The binder covers a surface of helices and loops on an LLM-partnered FMN reductase of the CE1759 family, from Corynebacterium. This surface includes a loop bearing a tryptophan, a helix that mixes charged and nonpolar side chains, and a further loop carrying two aspartates. The binder is a 123-residue nanobody that reaches the site with all three complementarity-determining regions (CDRs). Every structure and binding outcome here is a computer prediction, not a measurement.

Target sequence: MRSLVIVTAGLSTPSTTRALADTLSTATSAHLHARGDEAQVTVIELRQLAAELALAMTDWLAPTPLLDAAKESLIAADGLIAVSPVFQGSYSGLFKMFFDTLDPHALDGLPTLIAATGGSHRHALVLDYALRPLLNYLHATVVPTGVYQAAEELAAAPEVANPALAARIDRASGELTDLMAARHMHSVL

Starting nanobody sequence: QVQLQESGGGLVQPGGSLRLSCAASGFNLRIYEMNWVRQAPGEGREWVSSITTRRGDTYYADSVKGRFTIARDNVKNTLYLLMDSLKSDDTAVYYCARDPLGGREFDEGLASWGQGTQVTVSS

Predicted starting complex, target first:
């Protein structure tokens, strides 16, 4: 049993960011299952934490039970999938705020897959100029393949409508699973 | 309400040992970097030791390396400082502290503090 935590910063219902996160979670779970393991998935929707994120920034003594529960899941995680919409050319404010509340060692060595959703292909590099530097600074082990989904490619089912995106999702989730498996072997040894 | 309460201080002879405890309520210790800080009379606060969340790595000020050990018990939600080979220079009020935000370094201006426990090392 492996703990897989999904951090998603989508704002709407339904959310294309959450949909991508769910697709990545399903693909990673399938890769784990193929190795004879199972995923216990915890989804952290940052919009549900917005009030406590603001509180954590402004009132050091206030309890933040929802944020604390999210942090507990993340500290115990064997893998992380972090997904943000592109807002103003970068990750969302909620995405940054959540990671700002973590201690600098909270993600040490954590296998991590990064992904983003945006309106246009122009923003695909957001993974490399914004998300990857943030998670690398926090010492996560970010897999080489990030996943970007543009809204202009949007169809009813991303995997059906875009074989290249589907292949990239499969590669990224496989890379995440490989790191999660290697980490388990190291811990046993 | 986030609260921290230190205990276990006292009077001890040089070379002696003490174990300090810090009981936490209102949050789980395991999800925050926790610190010991001390303040001698008439001095500023001096960082002593830290324990991180995920890996539980420990860090120590040079003045206490090899003599002090930080530990936590996540079941009891209690932080410890095991102090061996105590010296007169270790005389201080000892505080446990939680940093409420993820920073690069411990920020005493942002930290939540206990009331402290006195350690006195004298012959």

Residues are numbered sequentially along each chain, not by an antibody scheme. Each mutant is made from, and compared with, the parent sequence, meaning the best design up to that point.

## R54M

Binder Arg54, in CDR2, hydrogen-bonds to the target backbone at Leu74, Ile75, Ala77 and Asp108, and rests against target Ala106, Leu107 and Leu110, close to the like charge of target Arg183. With R54M, predicted affinity falls below that of the parent sequence. The mutant cannot be placed reliably on the target, plausibly because methionine cannot donate those hydrogen bonds. Arginine stays.

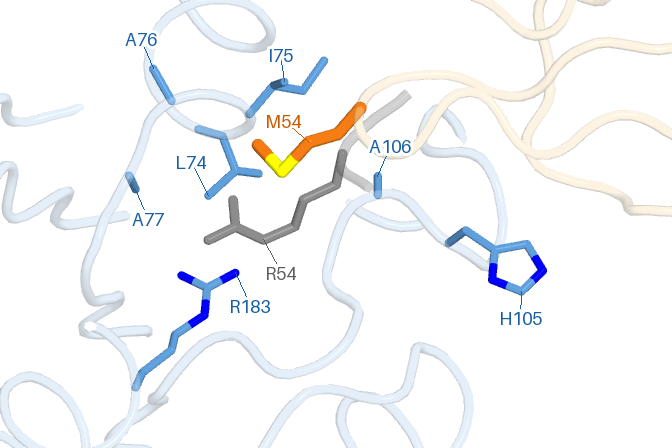
R54M near target Leu74, Ile75, Ala77 and Ala106, with the old side chain gray, the new one orange and target residues blue. Throughout, dashed lines are the polar contacts of just the one model drawn; the description keeps to bonds found in a majority of the models.

## G102Y

Binder Gly102, in CDR3, forms backbone-to-backbone hydrogen bonds with target Asp100 and Leu102. Predicted binding with G102Y holds about level. The tyrosine instead lies against target Asp103 and Pro104, so new packing may offset lost hydrogen bonds. The change is not carried forward.

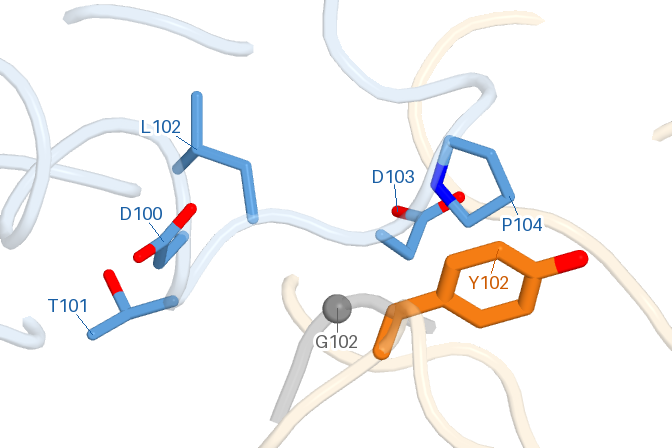
G102Y beside the target stretch from Asp100 to Pro104.

## I31E

Binder Ile31, in CDR1, sits against Asp68, Lys71 and Glu72 of the target helix. In the model, the I31E mutant binds far less favorably than the parent sequence and is set aside. No dependable bound arrangement emerges. A carboxylate placed between two acidic residues is probably repelled, despite the nearby lysine.

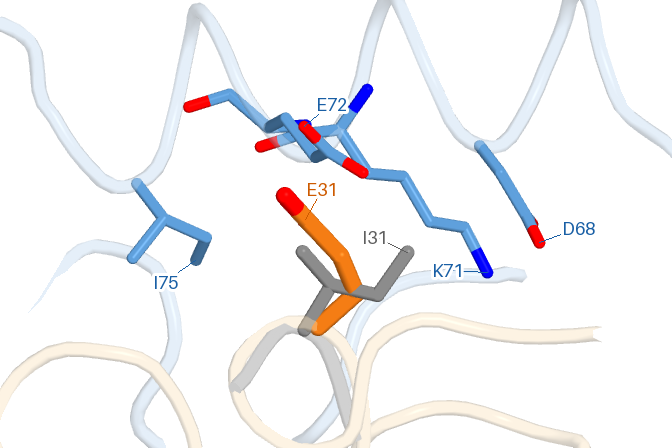
I31E laid onto the parent's pose, with target Asp68, Lys71, Glu72 and Ile75.

## P100N/R104D

In CDR3, binder Pro100 contacts target Trp60, while binder Arg104 has no consistent partner. Introducing P100N/R104D gives a large improvement in predicted binding. The new Asn100 keeps the tryptophan contact, the new Asp104 hydrogen-bonds to target Tyr137, and binder Ile31 and Thr53 now reach target Ile75. The added bond may help, as may freeing the loop from proline's constraint, but neither change can be credited alone. This mutant becomes the parent sequence.

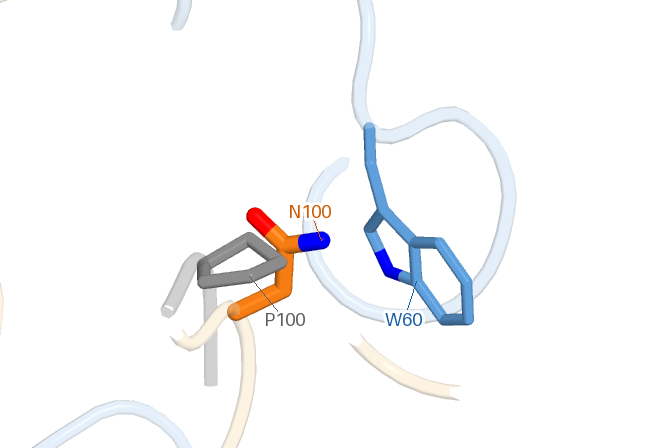
The P100N change beside target Trp60.

## N100L/L101Q

Binder Asn100 touches target Trp60, and its CDR3 neighbor Leu101 lies against target Met57 and Thr101. Calculations indicate that N100L/L101Q strongly disfavors complex formation, so the parent sequence stands. The mutant has no trustworthy pose to inspect. A polar glutamine may suit the methionine contact poorly, although either change could be responsible.

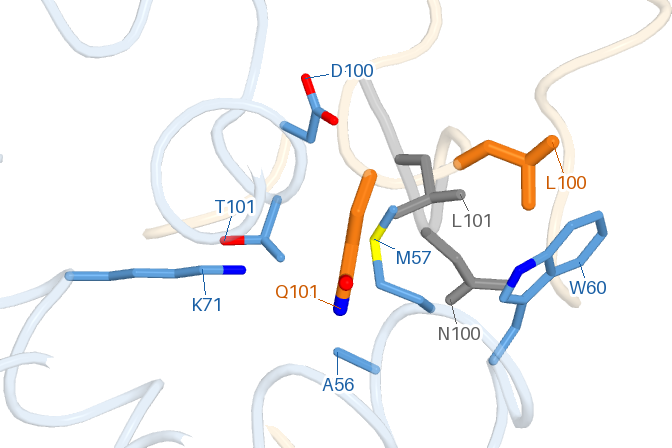
N100L/L101Q with target Met57, Trp60 and Thr101.

## N100Y

Here binder Asn100, next to target Trp60, is changed alone. With N100Y, computed affinity drops far below that of the parent sequence. The tyrosine still meets the tryptophan and adds a hydrogen bond to the backbone of target Ala56. However, binder Ile31 and Thr53 lose target Ile75, and binder Glu33 no longer packs against target Asp103. The bulky ring may shift the whole nanobody, gaining a local bond at the expense of distant contacts. Asparagine is retained.

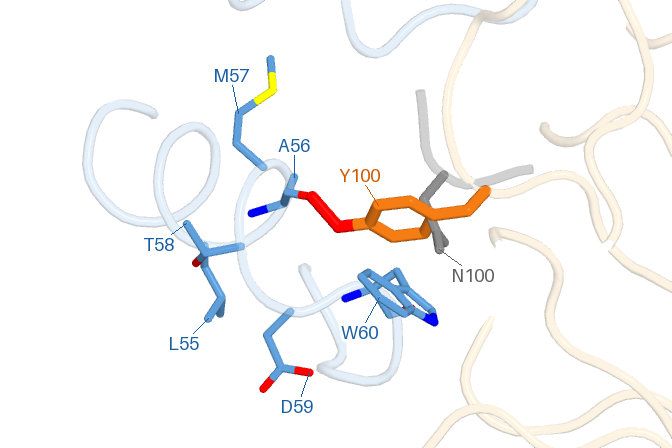
N100Y beside the target segment from Leu55 to Trp60.

## I31L/R54Y

Binder Ile31 touches target Asp68, Lys71, Glu72 and Ile75, while binder Arg54 makes its hydrogen bonds to the target backbone. Modelled binding with I31L/R54Y worsens. The leucine keeps the helix contacts except Ile75, and the tyrosine meets only that residue. Binder Tyr32 gains packing with target Asp68; binder Thr53 gains a backbone hydrogen bond to target Asp103 but leaves target Ile75; and binder Arg55 leaves target Asp108. Losing the arginine's bonds is a likely cause, though the pair does not isolate it. Neither change is kept.

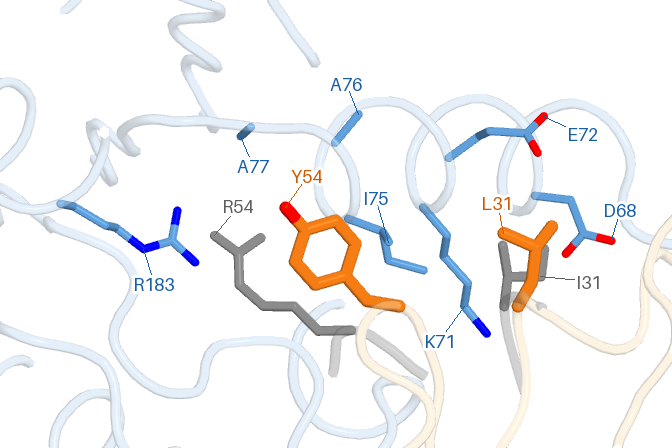
I31L/R54Y with target Asp68, Glu72, Ile75 and Ala77.

## I31V

Binder Ile31, against target Asp68, Lys71, Glu72 and Ile75, is shortened by one carbon. In the modelled complex, I31V binds more favorably than the parent sequence. Valine keeps all those partners but Ile75, and binder Tyr32 settles against target Asp68. Hydrogen bonds from binder Asn28 to target Glu72 and from binder Arg54 to target Leu74 disappear. The smaller side chain may seat CDR1 more comfortably, but the contacts do not clearly explain the gain. Val31 enters the parent sequence.

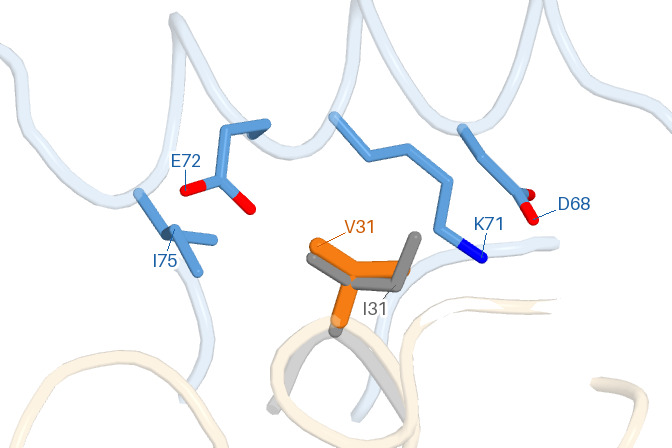
I31V against target Asp68, Lys71, Glu72 and Ile75.

## R30P

Binder Arg30, in CDR1, lies along target Glu72 and forms a salt bridge with it. Introducing R30P brings a steep decline in predicted binding. Proline only grazes target Ile75. The missing charge pair probably accounts for much of the loss, and the rigid ring may also distort the loop. The change is dropped.

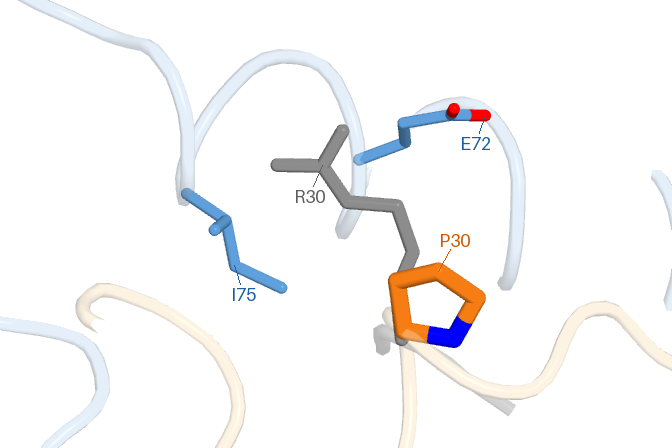
R30P near target Glu72 and Ile75.

## R54F

Binder Arg54 now hydrogen-bonds to the target backbone at Ile75, Ala77 and Asp108, amid nonpolar side chains. By calculation, R54F strongly disfavors the complex and is rejected. Phenylalanine touches only target Ala106 and Asp108, and binder Arg30 loses its packing with target Glu72. Together with the methionine and tyrosine mutants, this suggests that bulk cannot replace a group able to bond to several backbone carbonyls at once.

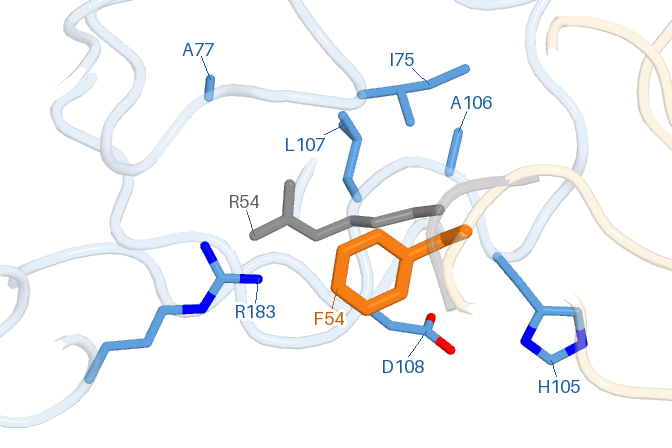
R54F among target Ile75, Ala77, Ala106 and Asp108.

## Y32K/Y59N

Binder Tyr32, in CDR1, hydrogen-bonds to target Thr64 and Asp68, whereas binder Tyr59, in CDR2, just brushes target His105. With Y32K/Y59N, expected affinity is much lower than that of the parent sequence. The lysine forms a salt bridge with target Asp103 but approaches the positive target Lys71, and the asparagine has no stable contact. Binder Asn28, Val31 and Glu33 gain interactions, while binder Thr53, Leu101 and Gly102 lose some. Removing the tyrosine's bonds to the helix is the likelier cause, though the changes are not separated. Both tyrosines stay.

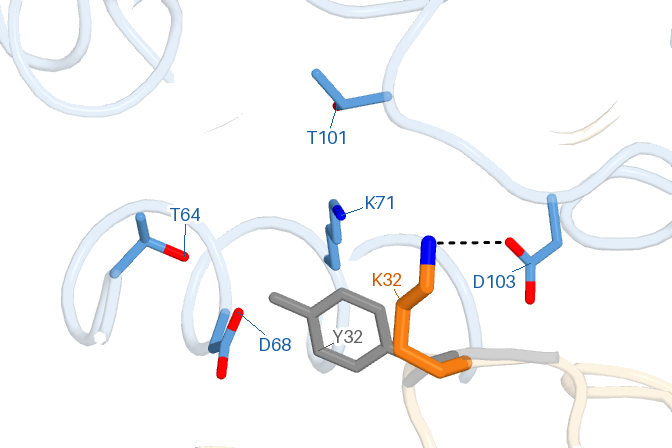
The Y32K change with target Thr64, Asp68, Lys71 and Asp103.

## E33R

Binder Glu33, in CDR1, touches target Asp103, bringing two negative charges together. Predicted binding with E33R improves. The arginine lies against target Asp103 and Pro104, and binder Thr53 gains a backbone hydrogen bond to that aspartate. No salt bridge appears, so relief of repulsion and added packing are the likely reasons. Arg33 is carried forward.

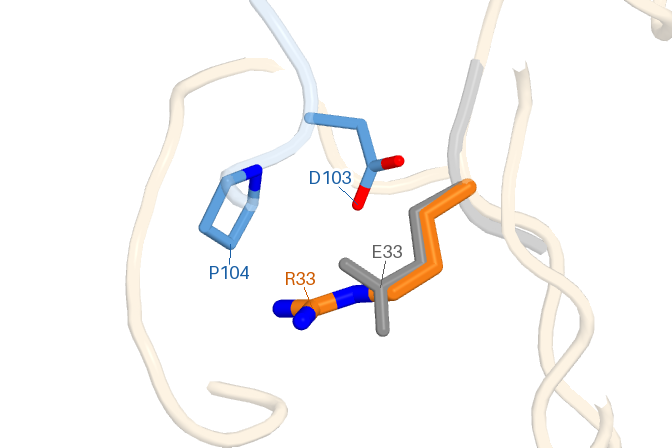
E33R beside target Asp103 and Pro104.

## V31H

Binder Val31 rests on target Asp68, Lys71 and Glu72. In the model, V31H binds less favorably than the parent sequence. Histidine keeps these contacts and hydrogen-bonds to the glutamate, and binder Arg54 regains its bond to target Leu74, but binder Thr53 loses target Ile75. The larger, more polar ring may cost more in fit than the extra bonds repay. Valine remains.

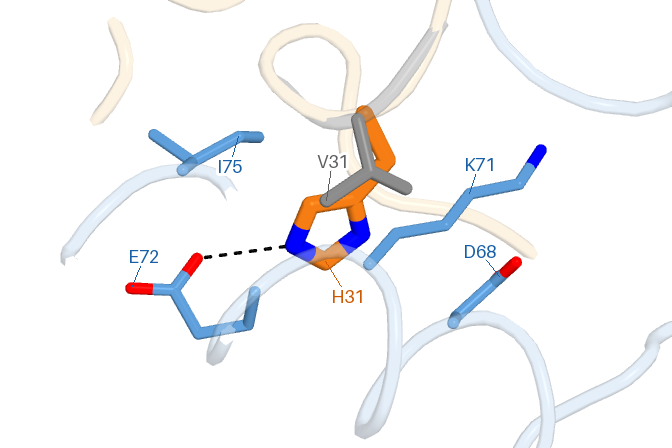
V31H against target Asp68, Lys71, Glu72 and Ile75.

## F27S/R33K

In CDR1, binder Phe27 makes only glancing contact with target Asp68, and binder Arg33 meets target Asp103 and Pro104. Introducing F27S/R33K produces no clear shift in computed binding. The serine is similarly peripheral, and the lysine keeps only the aspartate contact. Either positive residue may serve at binder position 33, unless the two changes offset each other. The parent sequence is unchanged.

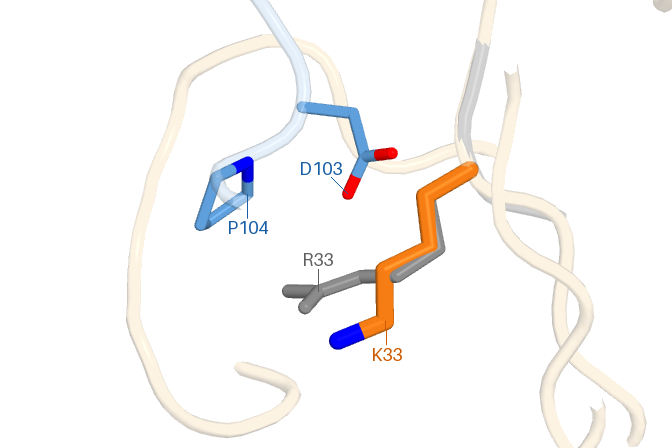
The R33K change beside target Asp103 and Pro104.

## V31E

Binder Val31, facing target Asp68, Lys71 and Glu72, is changed to glutamate. Calculations indicate that V31E greatly hinders complex formation, and it is discarded. As with I31E, the nanobody finds no reliable placement. The same result in two backgrounds supports the inference that this acidic stretch of helix repels a negative charge at this position.

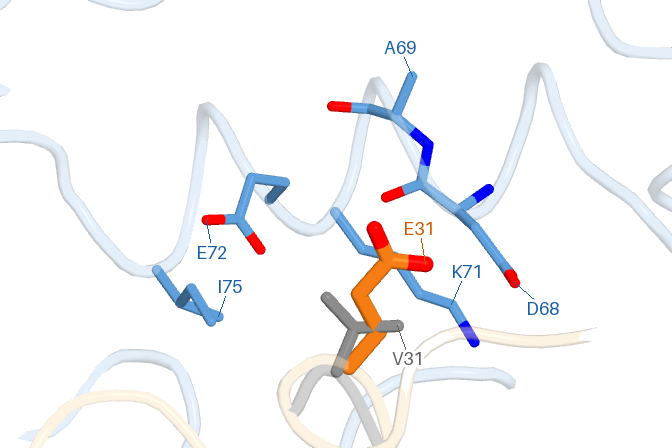
V31E laid onto the parent's pose, with target Asp68, Lys71, Glu72 and Ile75.

## N100L

Binder Asn100, against target Trp60, becomes leucine while binder Leu101 is left intact. With N100L, predicted affinity decreases relative to the parent sequence, so asparagine stays. Leucine also contacts the tryptophan, leaving the loss unexplained by contacts, although a compact polar residue may suit the loop better. The larger drop with N100L/L101Q suggests that L101Q carries its own cost, but those mutants have different parents.

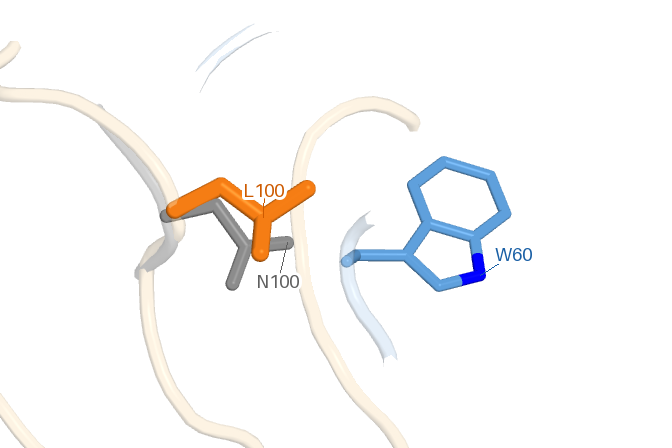
N100L beside target Trp60.

## N28T/D104M

Binder Asn28, in CDR1, now scarcely reaches target Asp68, and binder Asp104, in CDR3, hydrogen-bonds to target Tyr137. Modelled binding with N28T/D104M improves. The threonine packs against target Asp68 and makes a backbone hydrogen bond to it, while the methionine trades the tyrosine bond for contact with target Pro104 and His139. Closer packing at either site could explain the gain. Both changes are kept.

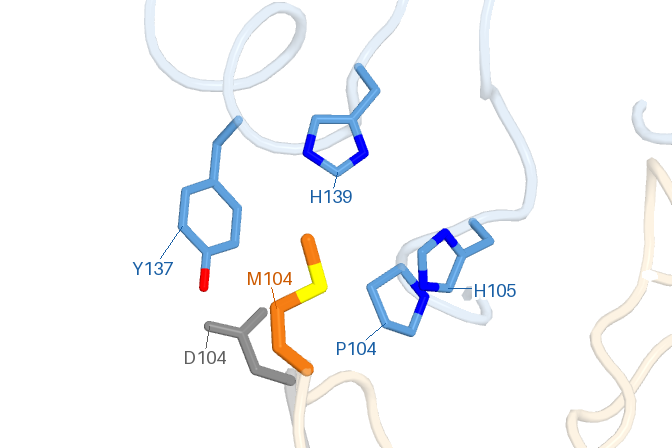
The D104M change among target Pro104, His105, Tyr137 and His139.

## What the target wants from a binder

The best design carries N28T/I31V/E33R/P100N/R104M relative to the start. It is predicted to bind far better than the starting nanobody, and its interface is modelled with confidence.

Final nanobody sequence: QVQLQESGGGLVQPGGSLRLSCAASGFTLRVYRMNWVRQAPGEGREWVSSITTRRGDTYYADSVKGRFTIARDNVKNTLYLLMDSLKSDDTAVYYCARDNLGGMEFDEGLASWGQGTQVTVSS

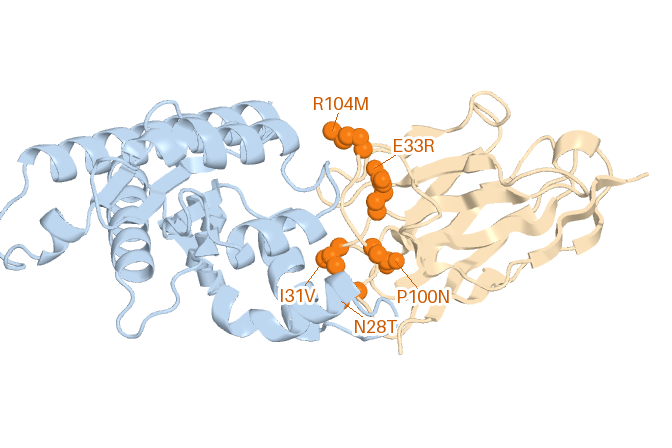
The final complex, with the target pale blue, the binder pale orange and side chains that differ from the start as orange spheres.

The predictions favor a CDR1 that complements the target's acidic residues. Binder Arg30 pairs with target Glu72, binder Thr28 and Tyr32 hydrogen-bond to target Asp68, and a positive side chain at binder position 33 faces target Asp103. Binder position 31 does best with a small nonpolar residue, valine. In CDR2, the predictions favor Arg54 for its hydrogen bonds to the target backbone, with binder Thr53 spanning target Ile75 and Asp103.

In CDR3, the favored arrangement places a compact Asn100 against target Trp60, a nonpolar Leu101 against target Met57, and Met104 against target Pro104 and His139. The evidence for binder positions 28, 101 and 104 comes only from paired changes and is less certain.

The predictions argue against glutamate at binder positions 31 and 33, histidine at 31, proline at 30, nonpolar or aromatic replacements at 54, and leucine or tyrosine at 100. They also suggest that a new hydrogen bond is not enough to make a change worthwhile when packing elsewhere is lost.